Scientist: An exposed strand edge offers backbone hydrogen bonds, but the side chains around it mix hydrophobic surface with charge, and a binder has to suit both. That is the problem on large ribosomal subunit protein uL18 from the Patescibacteria group.

The target is: MEDKFKKRSRRMARTKSRLPQTGNRLLVTRSCKYIFAQVIDIKTGKTLIGLSDRIFTAEKKEKMTKTENAKVFGEKFAKEAIGLKIKEVIFDRGGNLYHGRVKAFAEGAREGGLEF

The starting minibinder, of 87 residues, is: GPPPYEYRIKLEADDRKLPAIMFAFEDLLDRQGSDAVGEMIRDGDSLRMVLRTSKEIDAAAIKSALRDNGIDADVSREGNRITIRVR

Colleague: Its first helix lies against the target's sheet, and its second strand pairs with the edge. All structures and changes in binding here are predicted, not measured.

Scientist: Binder S34 hydrogen-bonds through its backbone to target R54, and V37 grazes target I55. Does the binder attach better after S34→I/V37→E?

Colleague: Yes, it is predicted to attach better, and this becomes the incumbent, the design we build on. I34 keeps the backbone bond, while E37 only brushes target I55 and A58. These contacts don't explain the gain or single out either replacement.

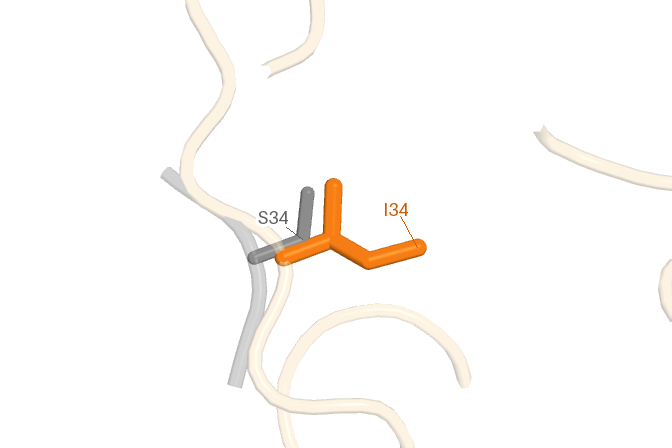
S34→I, with the old side chain gray and the new one orange; target residues, otherwise blue, are too distant to appear. Only one of the repeated predictions is pictured each time, with dashes for its possible hydrogen bonds; the text follows the consensus of the predictions, so the two can differ.

Scientist: Binder P3, in a loop, has no lasting target contact. What does P3→L do to the interaction?

Colleague: Nothing notable; the modelled interaction holds. Leucine finds no steady partner either, so the incumbent stays.

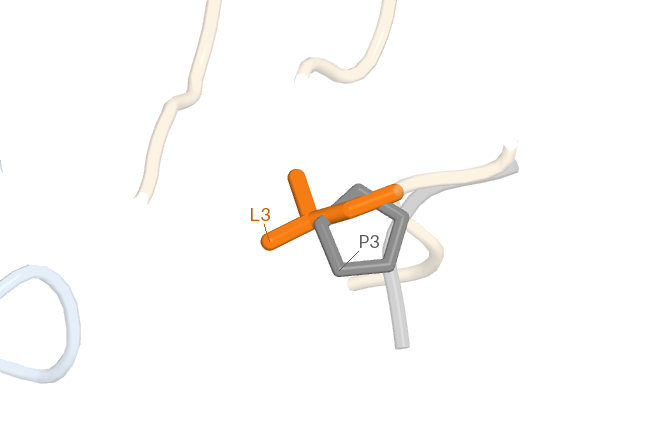
P3→L, with no target residue near enough to draw.

Scientist: Binder E39, on the second strand, skims target G50 and L51. Tell me if E39→L compromises binding.

Colleague: It doesn't; it strengthens predicted binding and joins the incumbent. Leucine nestles against target I49, L51 and E80. It probably helps by covering hydrophobic surface and removing a negative charge near that glutamate.

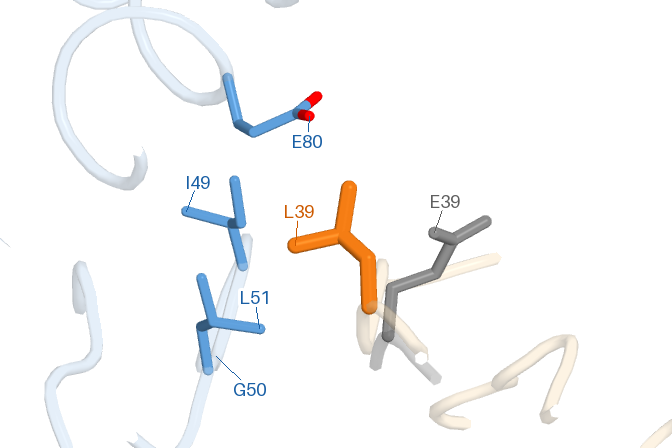
E39→L beside target I49, G50, L51 and E80.

Scientist: Binder G38 shares a backbone hydrogen bond with target I55. Is attachment better after G38→F?

Colleague: No, it is predicted to be far poorer. Phenylalanine meets target S52, but the backbone bond is gone. The paired strands seem to leave no room for a ring, and glycine stays.

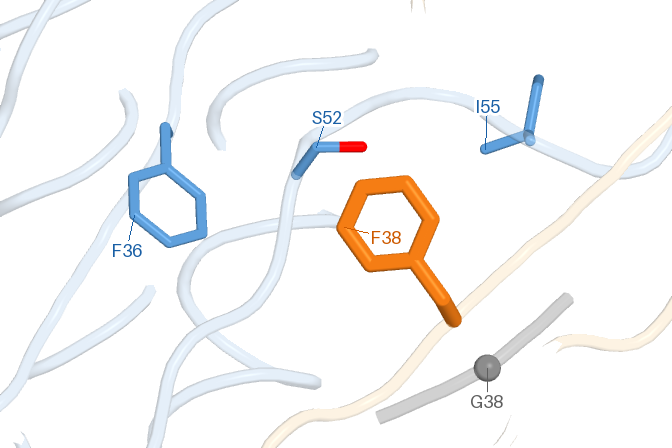
G38→F with target F36, S52 and I55.

Scientist: Binder A36 lightly touches target R54 and I55, and L47, on the binder's third strand, rests on target T47. What does A36→W/L47→Y do?

Colleague: It greatly loosens the computed interaction, and no reliable binding arrangement emerges. Added bulk may be the trouble, but neither replacement can be blamed alone.

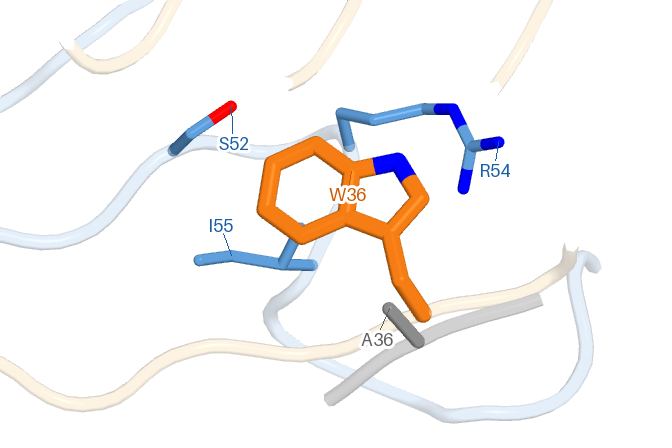
A36→W laid onto the incumbent's pose, near target S52, R54 and I55.

Scientist: Binder P19 sits against target T29 and F36. Binder R42 lies along target K46, T47 and L48, bonding to the backbone of the latter two. Does P19→F/R42→S compromise binding?

Colleague: Yes, predicted binding is badly compromised. S42 keeps only its contacts with target L48. F19 adds target Q38, but binder F23 loses target R30 and F36. Either the lost arginine contacts or crowding along the helix could be responsible.

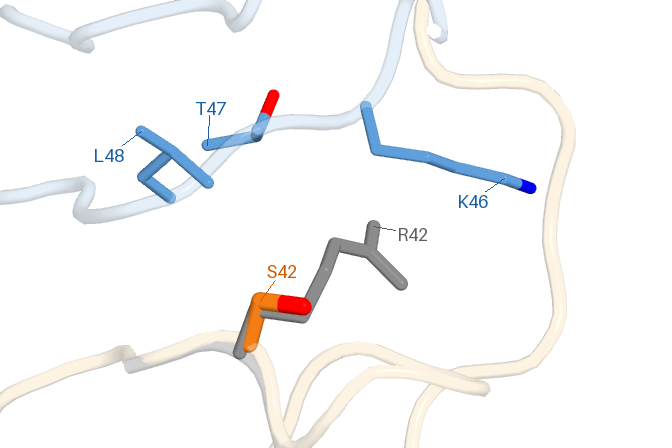
R42→S alongside target K46, T47 and L48.

Scientist: Binder M40 touches target G50, and their backbones pair. Does M40→S make the binder attach better?

Colleague: No, it is expected to attach much less well. Serine still hydrogen-bonds to target G50, but the backbone-to-backbone bond disappears. Methionine's larger nonpolar side chain may keep the strand seated.

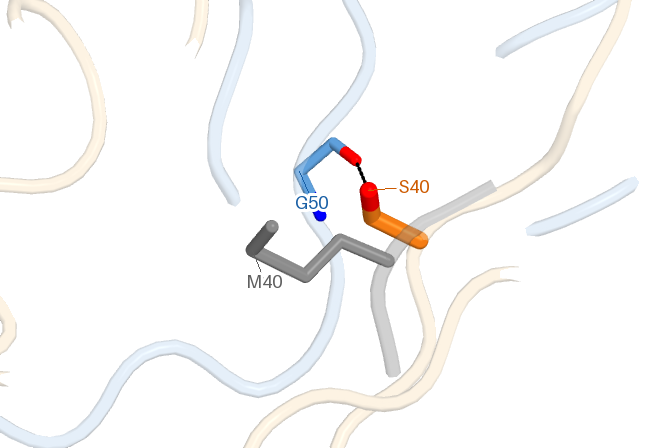
M40→S next to target G50.

Scientist: Binder L18, in the helix, leans on target F36 and T47. Say what L18→M does to the interaction.

Colleague: It holds about as before in the prediction, so leucine stays. Methionine keeps target F36 and loses T47, while contacts shift elsewhere. A similar hydrophobic side chain appears acceptable.

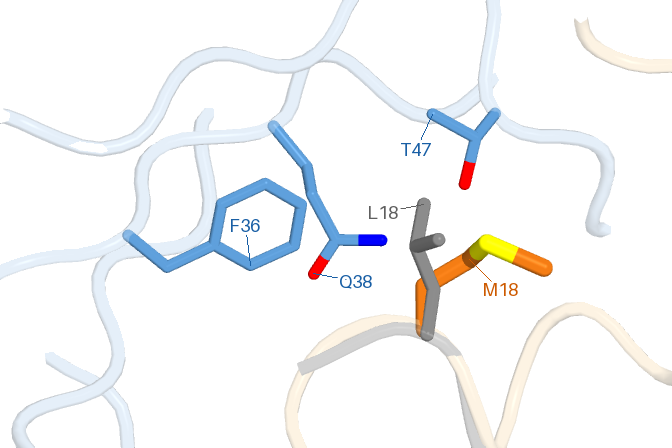
L18→M among target F36, Q38 and T47.

Scientist: Binder M22 meets target F36, and L39 covers target I49, L51 and E80. Is binding compromised by M22→V/L39→G?

Colleague: Yes, severely, as modelled. V22 still reaches target F36, but G39 only skims target G50 and L51, and binder I41 loses target L84. That fits a need for hydrophobic bulk at 39, though valine may contribute to the loss.

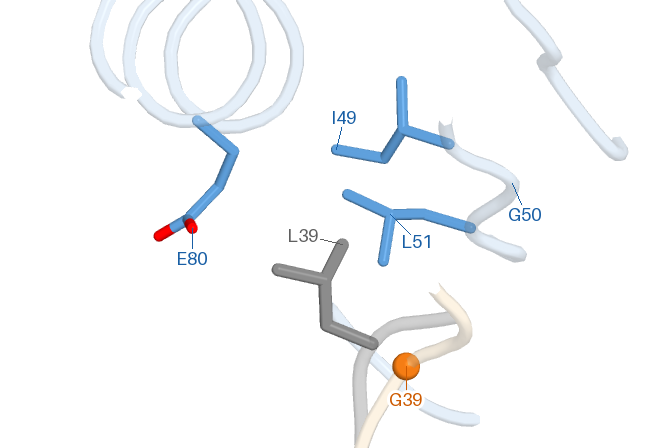
L39→G with target I49, G50, L51 and E80.

Scientist: In the helix, binder L29 contacts target R54, while D30 forms salt bridges with target K33 and R54 and a hydrogen bond with Y34. Does L29→Q/D30→Y improve attachment?

Colleague: No, predicted attachment is far weaker. Q29 hydrogen-bonds to target R54, but Y30 has no steady partner, and binder L18 and P19 lose target F36. Removing the carboxylate from this basic patch is a likely cause.

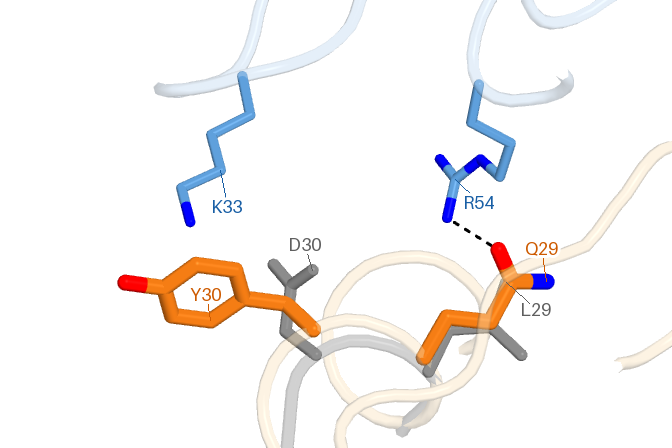
L29→Q/D30→Y near target K33 and R54, with the old binder laid onto the new pose.

Scientist: The incumbent still has its unengaged P3 and salt-bridged D30. What does P3→M/D30→W do?

Colleague: It loosens the modelled interaction. M3 remains unengaged, W30 merely rests on target R54, and binder G38 loses its backbone bond. Since position 3 tolerates leucine, suspicion falls on replacing the aspartate.

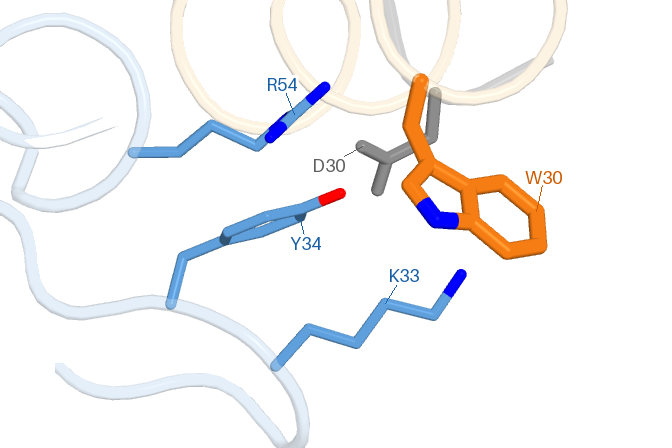
D30→W beside target K33, Y34 and R54.

Scientist: Binder D15, in the helix, touches target K46 and hydrogen-bonds to both backbone and side chain of target T47. The binder's own L51 grazes target I55. Does D15→T/L51→V compromise binding?

Colleague: Yes, predicted binding is compromised. T15 instead touches target I40 and bonds to the backbone of G45, while binder V51 has no steady contact. The lost bonds to target T47 plausibly matter.

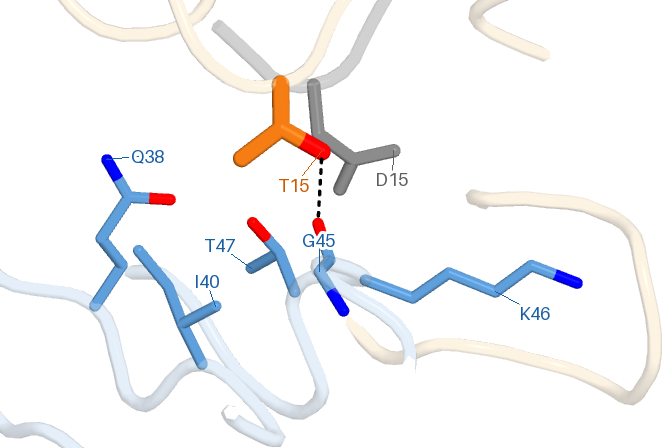
D15→T amid target Q38, I40, G45, K46 and T47.

Scientist: Binder D15 therefore keeps those bonds, and F23, along the helix, spans target T29, R30, S31 and F36. Does the binder attach better after D15→E/F23→R?

Colleague: Yes, it is predicted to, and both replacements enter the incumbent. E15 preserves aspartate's contacts, while R23 touches only target S31. Binder M22, M40 and L51 gain target S52, F36 and I55 respectively, though binder L18 loses F36. The interface may settle more favorably, but the credit can't be divided.

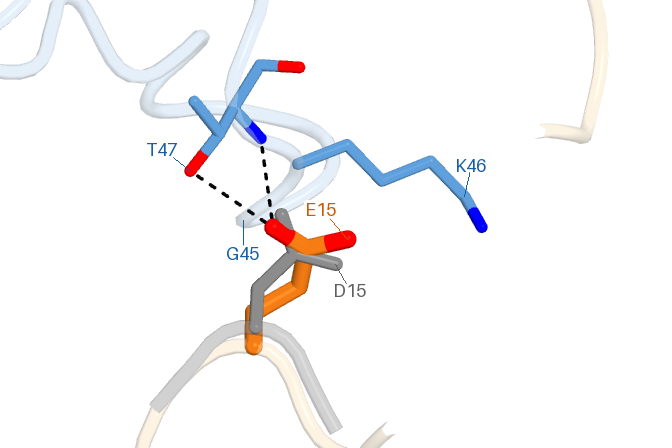
D15→E with target G45, K46 and T47.

Scientist: Binder E15 now touches target K46 and bonds to T47. What does E15→L do to the interaction?

Colleague: It sharply loosens the computed interaction, leaving no dependable placement for the binder. Leucine's side chain cannot accept hydrogen bonds, which suggests that the carboxylate anchors this end of the helix.

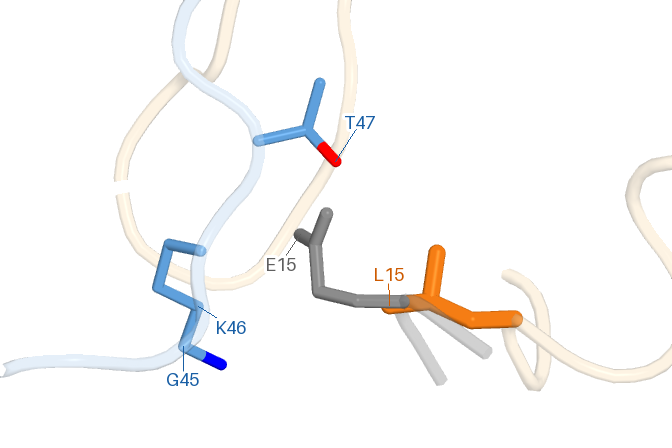
E15→L near target G45, K46 and T47.

Scientist: Binder E26 lies against target Y34, S52 and R54, hydrogen-bonding to the serine, and binder E37 now contacts target T57. Tell me if E26→L/E37→K compromises binding.

Colleague: Yes, heavily, in the prediction. L26 keeps those neighbors but loses the bond to target S52, and K37 only brushes target I55 and F56. Removing both acids and adding lysine may also suit the region around target R54 poorly.

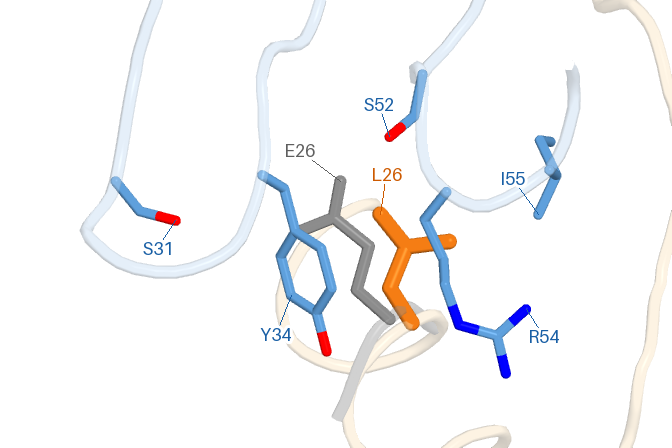
E26→L among target S31, Y34, S52, R54 and I55.

Scientist: Binder L18 rests on target T47, and E37 on target T57. Is attachment better after L18→Q/E37→Q?

Colleague: No, it is predicted to be much worse. Q37 keeps its contact, but Q18 hardly reaches target F36, Q38 and T47, and binder P19 loses target T29. With methionine tolerated, polarity at 18 is a plausible cause, as is the lost charge at 37.

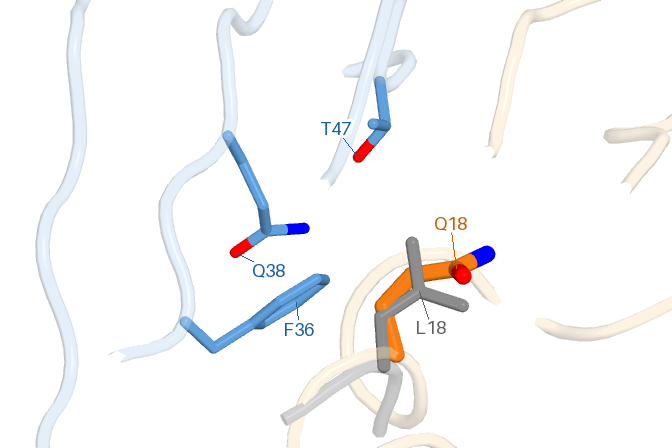
L18→Q beside target F36, Q38 and T47.

Scientist: Which design is best overall?

Colleague: The one carrying D15→E/F23→R/S34→I/V37→E/E39→L, predicted to bind far better than the start, with a confidently modelled interface.

Its sequence is: GPPPYEYRIKLEADERKLPAIMRAFEDLLDRQGIDAEGLMIRDGDSLRMVLRTSKEIDAAAIKSALRDNGIDADVSREGNRITIRVR

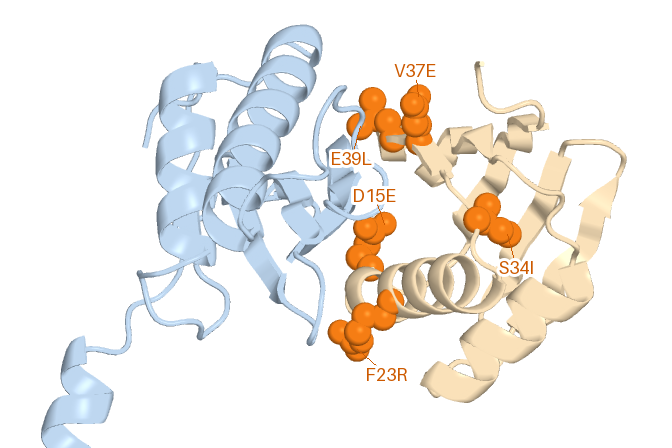
The final complex, with the target pale blue, the binder pale orange and side chains that differ from the start as orange spheres.

Scientist: What does this target want from a binder?

Colleague: The predictions favor a helix with carboxylates at 15 for target T47, at 30 for target K33, Y34 and R54, and probably at 26 for target S52. Between them, nonpolar binder L18, P19 and M22 cover the surface around target F36 and T47.

On the binder's pairing strand, they favor glycine at 38, leucine at 39 against target I49 and L51, methionine at 40, and probably arginine at 42. They disfavor a bulky ring at 38, serine at 40 and leucine at 15. Less certainly, because the evidence comes from paired replacements, they warn against aromatics at 30, a polar residue at 18 and stripping away the side chain at 39.